# Designing a minibinder against archease

The target was archease from an Ignavibacteria bacterium.

Target sequence: MTYKFLDHTADIGIEVIAPDLKQAFIEAIFGLLELIFNKSFKEFDIKNGFEILEIESNDLESLFVDTLNEILFLIDSRKIIPLKPEIIVMSNNTLKLKYNPMNFDYSKFPVQLYVKAVTYHQLEINQSNELTTIKFYLDI

Starting minibinder: MSELEREYRELLARADALAEEARRTAREHGPDEAAVERWIELYFAGPEEAETLEEIVAGLRTAIRRLERMIRLLQ

The predicted pose of the binder on its target:
Amino acid sequence: MTYKFLDHTADIGIEVIAPDLKQAFIEAIFGLLELIFNKSFKEFDIKNGFEILEIESNDLESLFVDTLNEILFLIDSRKIIPLKPEIIVMSNNTLKLKYNPMNFDYSKFPVQLYVKAVTYHQLEINQSNELTTIKFYLDI
Amino acid sequence: MSELEREYRELLARADALAEEARRTAREHGPDEAAVERWIELYFAGPEEAETLEEIVAGLRTAIRRLERMIRLLQ
Repeated sequence: MTYKFLDHTADIGIEVIAPDLKQAFIEAIFGLLELIFNKSFKEFDIKNGFEILEIESNDLESLFVDTLNEILFLIDSRKIIPLKPEIIVMSNNTLKLKYNPMNFDYSKFPVQLYVKAVTYHQLEINQSNELTTIKFYLDI
Repeated sequence: MSELEREYRELLARADALAEEARRTAREHGPDEAAVERWIELYFAGPEEAETLEEIVAGLRTAIRRLERMIRLLQ
């Protein structure tokens, strides 16, 4: 009898650095989109109205994970990319996210990396007087 | 049966009903049904295993909020 431990490639992470918590969440959204599509959406816009996503969670870490997983849900289920994301209201456990929904299909925006979920694994949110950093990992 | 056990059963039944509504909404309106099913499963699993009935009940309240939000996003 024998066994072998195989190398594990699952942990892809993103680190965000921003002046405050709202901007850190927004940068994380852009980082997630760029990882999925291999394209930056920071300069994309659409003149087709907006939607509001309202999230209530148990704490700040849960709020972050829930927010990013709702972005994945919009891509996965509705085939939209949330352009010009803006947090208009935020507390430690609630937020309202405004975005301009852009319909897409995979022929025009092929998925480079399939992300199952954003996880709590090794999640770090650090706030100082001058910077907020977020490090988070993806389940692929 | 304790009051907490009664609440657990009521919340579980409500979460199941919301999951069925989400499935029905996806089936009738065009959102990807396989995607909706994957997200339903994720919302029921939660991010961590609960150890007490109180924690399980709190997790069900969170799942219900997520399912209600999902249904709005599917419409």

Every structure and binding outcome described here was predicted by computer, and none was measured.

## The helices facing target F73 and D76

Trial 1 changed the starting design, the current lead at the outset, from R to F at position 38, L to Q at 73 and L to H at 74. The predicted effect on binding was strongly unfavorable. Binder R38 had formed a salt bridge with target D76, and both leucines had packed against target F73. No reliable pose emerged, perhaps because polar side chains suited that greasy patch poorly.

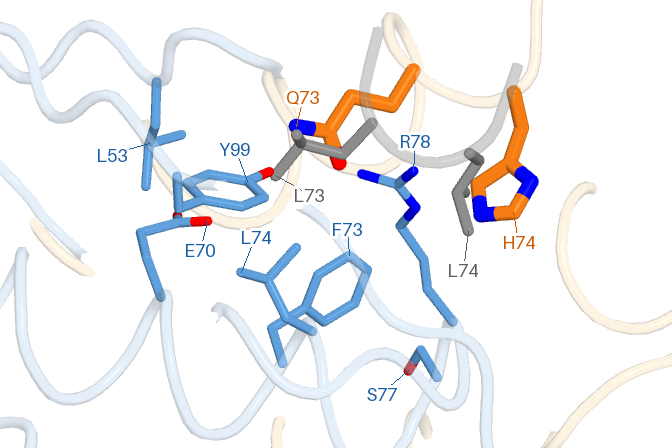
L to Q at 73 and L to H at 74 near target F73, with old side chains gray, new ones orange and target residues blue. In every panel, a dashed line is a polar contact in that particular model; the text goes by what most predictions agree on, which may be fewer bonds.

Trial 2, R to L at position 38 and R to N at 66, was computed to destabilize the complex greatly. The binder's arginines had paired with target D76 and D66. Neither replacement was charged, so lost attraction was a plausible cause, though the variant's own contacts were uncertain.

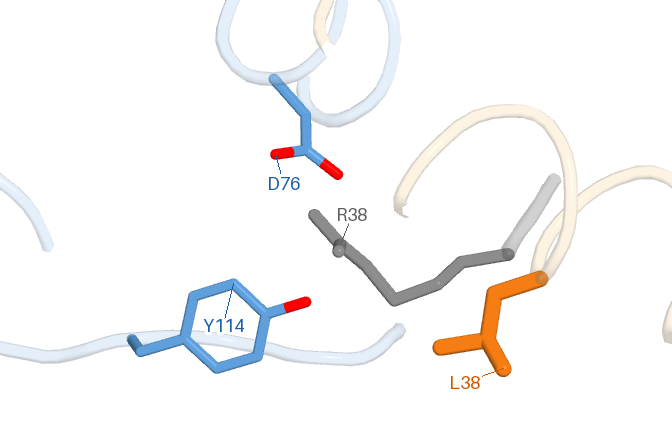
R to L at 38, overlaid on the lead's pose, with target D76 and Y114.

Trial 3 introduced Y to K at position 43, R to S at 69 and L to F at 74, and predicted affinity fell sharply. Binder Y43 and R69 had both engaged target E70, with R69 also lying against target L53 and I55. Serine was probably too short for either role, but no dependable pose was available to check.

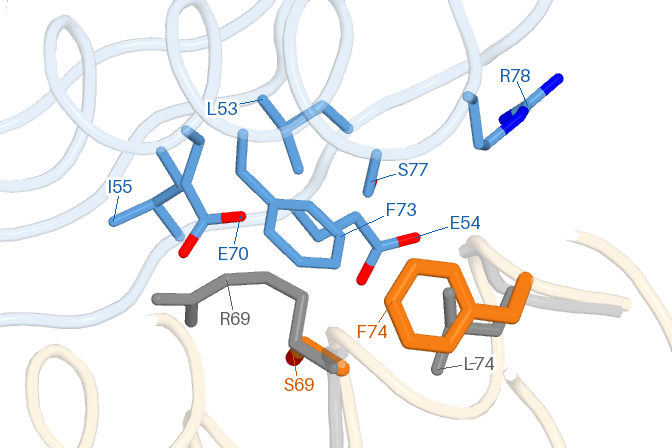
R to S at 69 and L to F at 74, overlaid on the lead's pose, near target E70 and F73.

With Y to Q at position 43, T to S at 62 and M to L at 70, trial 4 was modelled as a far inferior binder, without a settled pose. Binder Y43 had hydrogen-bonded to target E70, and M70 had rested on target F73. Even these mild substitutions altered reach and shape, which may have mattered.

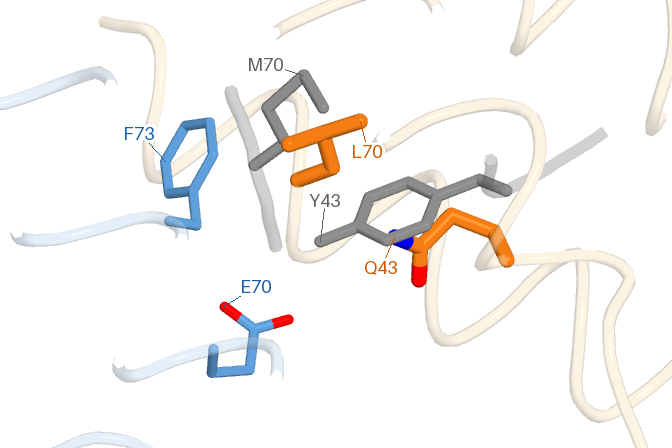
M to L at 70 and Y to Q at 43, with target E70 and F73.

In trial 5, R to L at position 38, R to Y at 66 and L to E at 73 had a very unfavorable predicted effect. Binder L73 had nestled among target L53, F73 and L74. The model could not place the variant, and burying a charge there would likely have been costly, apart from the lost salt bridges.

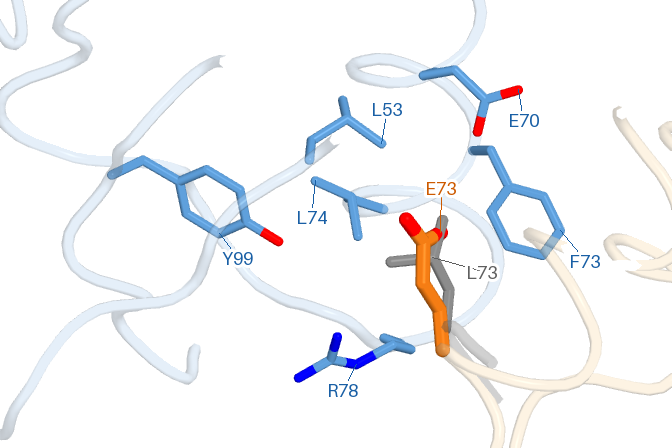
L to E at 73, overlaid on the lead's pose, among target L53, F73 and L74.

Trial 6, D to S at position 32 and L to W at 73, severely destabilized the modelled complex and left its arrangement unclear. Binder D32, in a loop, had contacted target S77 and paired with target K79. Serine gave up that charge, while tryptophan may have been too bulky for the leucine's site.

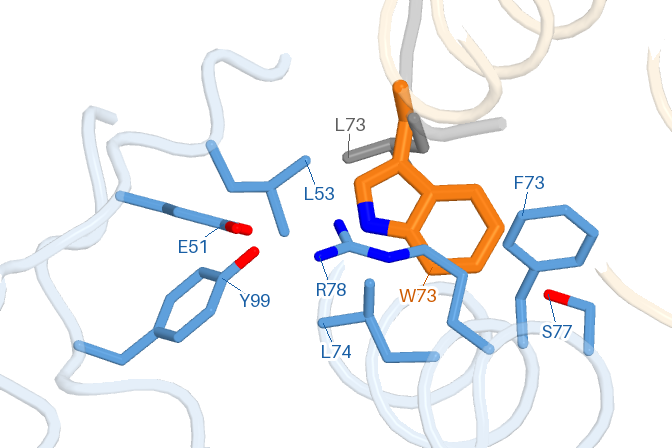
L to W at 73, overlaid on the lead's pose, near target L53, F73 and R78.

## Helix 2 and the surfaces near target A117 and N58

Trial 7 combined R to Y at position 38 with P to W at 47, and expected affinity dropped steeply. Binder R38 had reached target D76 and Y114, whereas P47 had no consistent partner. With no trustworthy pose, an interface loss could not be distinguished from a disturbed binder loop.

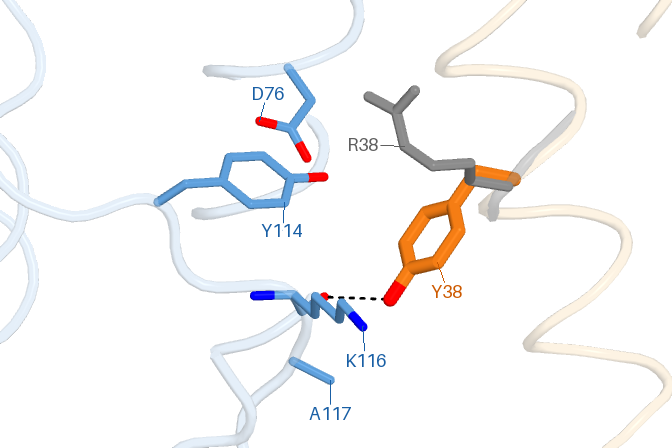
R to Y at 38, with target D76, Y114 and K116.

With R to F at position 38, L to A at 42 and L to V at 74, trial 8 was predicted to be a much poorer binder. Binder L42 had only grazed target A117, and L74 had leaned on target F73. Shrinking both may have loosened the packing, but the variant could not be positioned reliably.

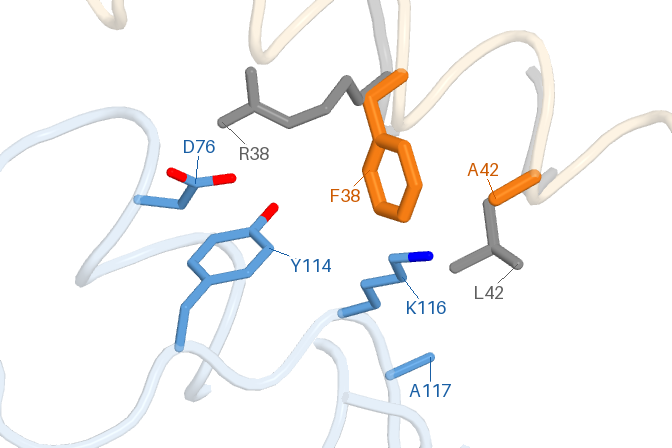
R to F at 38 and L to A at 42, overlaid on the lead's pose, near target D76 and A117.

Trial 9 made L to F at position 42 and T to D at 62. The predicted effect was strongly favorable, and this became the current lead. Binder F42 packed against target A117, and D62 hydrogen-bonded to target N58, where the old residues had made only glancing contact. The larger ring probably closed a gap and the carboxylate suited asparagine's amide, though their shares of the gain were not separated.

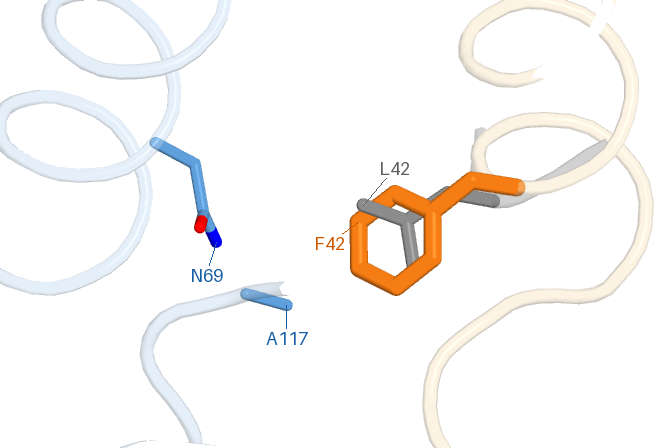
L to F at 42, with target N69 and A117.

Trial 10, A to S at position 35 and R to F at 38, was computed to destabilize the complex badly. Binder A35 had sat against target D76 and S77, beside the R38 salt bridge. A hydroxyl may have fitted poorly there, although no clear pose supported this.

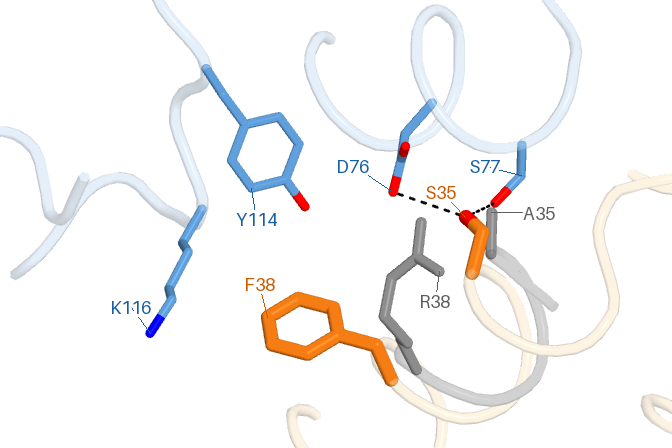
A to S at 35 and R to F at 38, near target D76 and S77.

When trial 11 introduced W to R at position 39 and F to R at 42, predicted affinity plunged and the pose became uncertain. Binder W39 had covered target N69, L72 and F73 while hydrogen-bonding to target D76. Flexible, charged arginines presumably could not replace that broad ring or F42's packing on target A117.

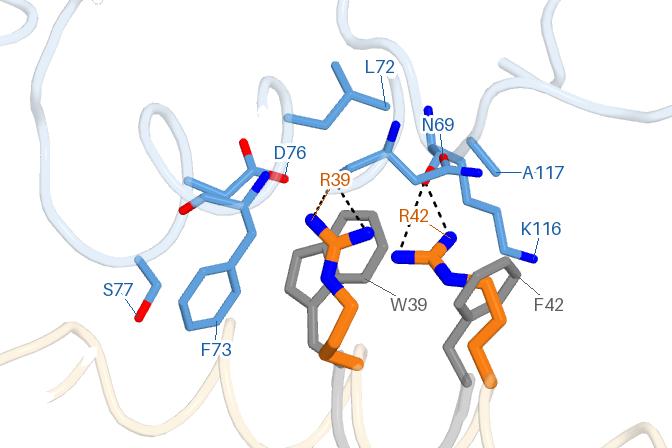
W to R at 39 and F to R at 42, near target F73, D76 and A117.

With R to A at position 38 and R to Q at 66, trial 12 was modelled as a far weaker binder, with no credible placement. As in trial 2, both salt bridges, to target D76 and D66, were removed together, so neither could be singled out.

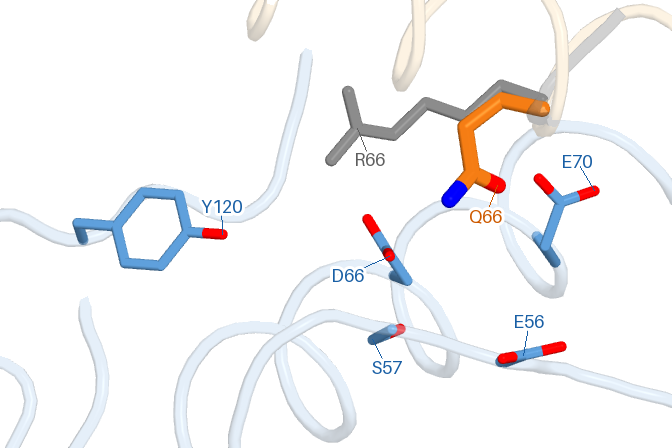
R to Q at 66, overlaid on the lead's pose, near target D66 and E70.

## The loop near target S77 and its neighboring helices

In trial 13, V to Y at position 36, M to S at 70 and L to Y at 73 were together predicted to be highly unfavorable. All had bordered target F73, binder V36 only lightly. No firm pose resulted; the tyrosines may have crowded the patch while serine left a hollow.

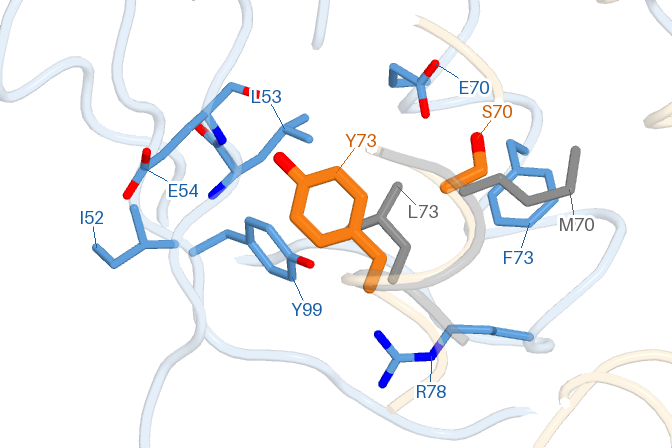
L to Y at 73 and M to S at 70, overlaid on the lead's pose, near target L53 and F73.

Trial 14, D to F at position 32 and R to L at 72, greatly destabilized the predicted complex, leaving its geometry unresolved. Binder R72 had merely brushed target E54, so losing the pairing of D32 with target K79 seemed the likelier cause.

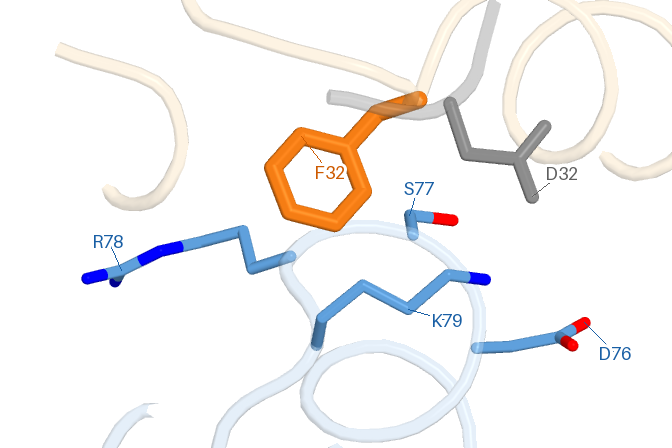
D to F at 32, overlaid on the lead's pose, near target S77 and K79.

Trial 15 brought P to Q at position 31, R to F at 65 and R to D at 66, and computed affinity fell heavily. Binder P31 had touched target S77 and R78, and R65 had hydrogen-bonded to the backbone of target E56. Phenylalanine's side chain could not make that bond, and the new aspartate might have repelled target D66, though the pose was indeterminate.

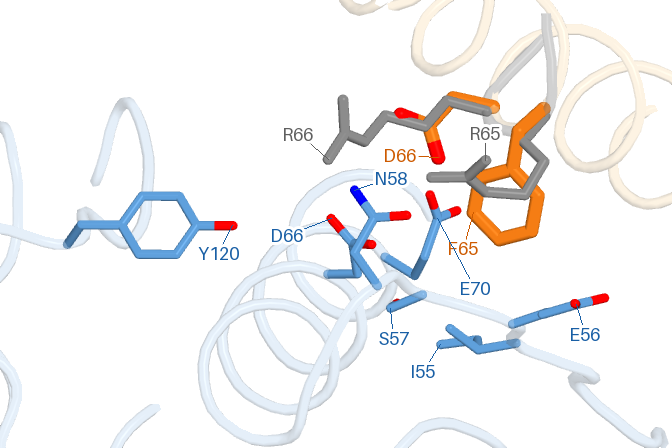
R to F at 65 and R to D at 66, overlaid on the lead's pose, near target E56 and D66.

With D to Q at position 32, A to P at 35 and D to K at 62, trial 16 was expected to be a far inferior binder. The edits replaced the binder's partners for target K79, S77 and N58. Proline may also have distorted helix 2, but no convincing pose emerged.

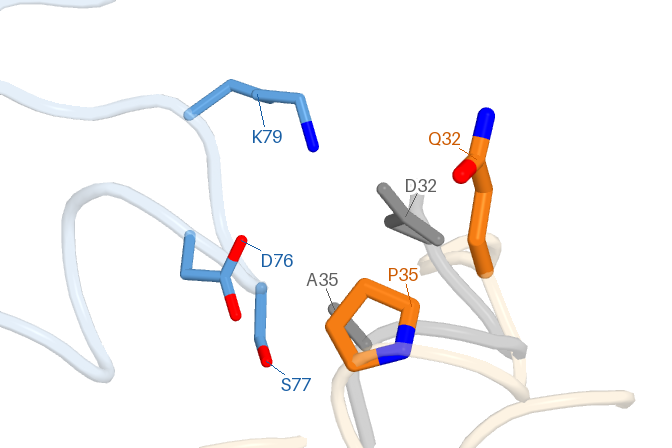
A to P at 35 and D to Q at 32, with target D76, S77 and K79.

Trial 17, P to R at position 31 and G to A at 59, had a favorable predicted effect and became the current lead. Binder R31 packed against target R78, as proline had, but brought like charges close, so the contacts did not explain the gain. Position 59 had no lasting target contact before or after; alanine may have steadied helix 3.

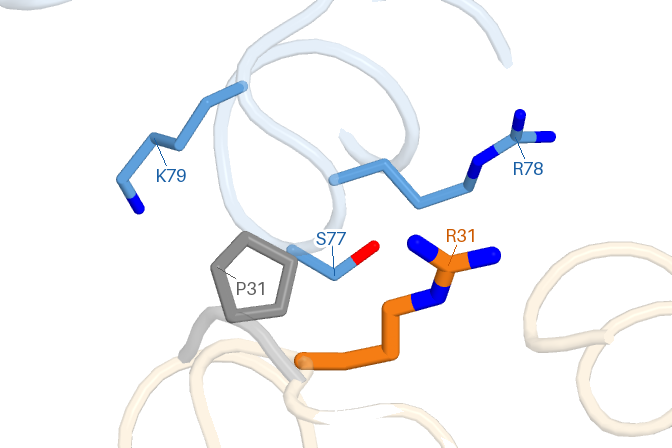
P to R at 31, with target S77, R78 and K79.

Trial 18 made R to A at position 31, A to E at 34 and A to V at 63. These stabilized the modelled complex, and the variant became the current lead. Binder A31 just skimmed target S77, and the like-charge encounter with target R78 disappeared, which plausibly helped. Positions 34 and 63 stayed clear of the target, though indirect contributions remained possible.

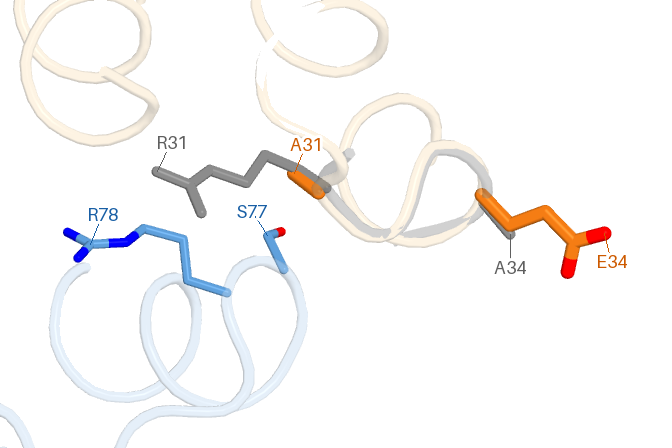
R to A at 31 and A to E at 34, with target S77 and R78.

With R to W at position 38 and D to N at 62 in trial 19, predicted affinity held about steady, and the current lead was kept. Binder W38 gave up the bonds to target D76 and Y114 but packed on target K116, perhaps in compensation, while N62 still hydrogen-bonded to target N58. The R38 salt bridge thus appeared dispensable here, a caution against blaming it alone for earlier losses.

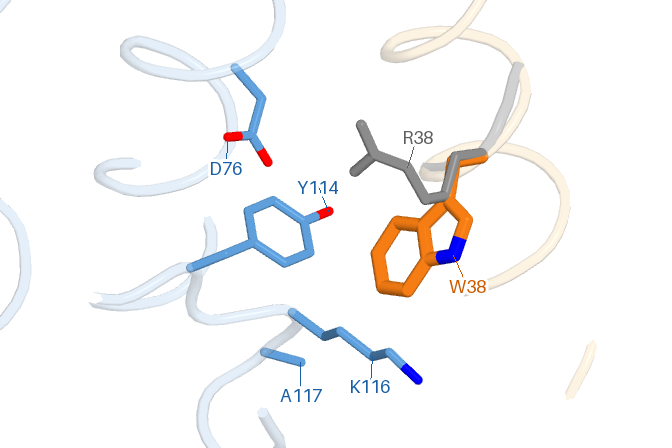
R to W at 38, with target D76, Y114 and K116.

## The whole interface

The best design came from trial 18 and was predicted to bind far better than the start. It carried P to A at position 31, A to E at 34, L to F at 42, G to A at 59, T to D at 62 and A to V at 63.

Final sequence: MSELEREYRELLARADALAEEARRTAREHGADEEAVERWIEFYFAGPEEAETLEEIVAALRDVIRRLERMIRLLQ

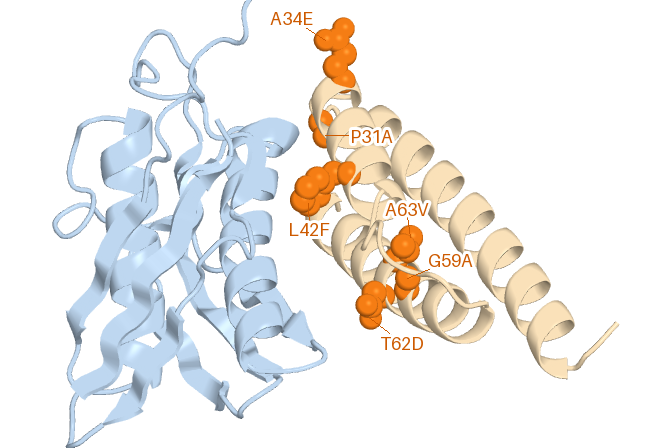
The final complex, with the target pale blue, the binder pale orange and side chains differing from the start as orange spheres.

The predictions favored a hydrophobic center, with binder V36, W39, M70, L73 and L74 gathered around target F73, small A35 against target D76 and S77, and aromatic F42 on target A117. Around it they favored complementary charges: binder D32 for target K79, R66 for target D66 and R69 for target E70. Binder Y43 and R65 added hydrogen bonds to target E70 and E56. Position 62 accepted aspartate or asparagine facing target N58, and position 38 accepted arginine or, alongside N62, tryptophan.

The predictions disfavored designs with polar or oversized residues at binder position 73, lost charge pairs at 32 or 66, or proline at 35, and possibly a positive charge beside target R78. Because every trial combined edits, these preferences remained inferences.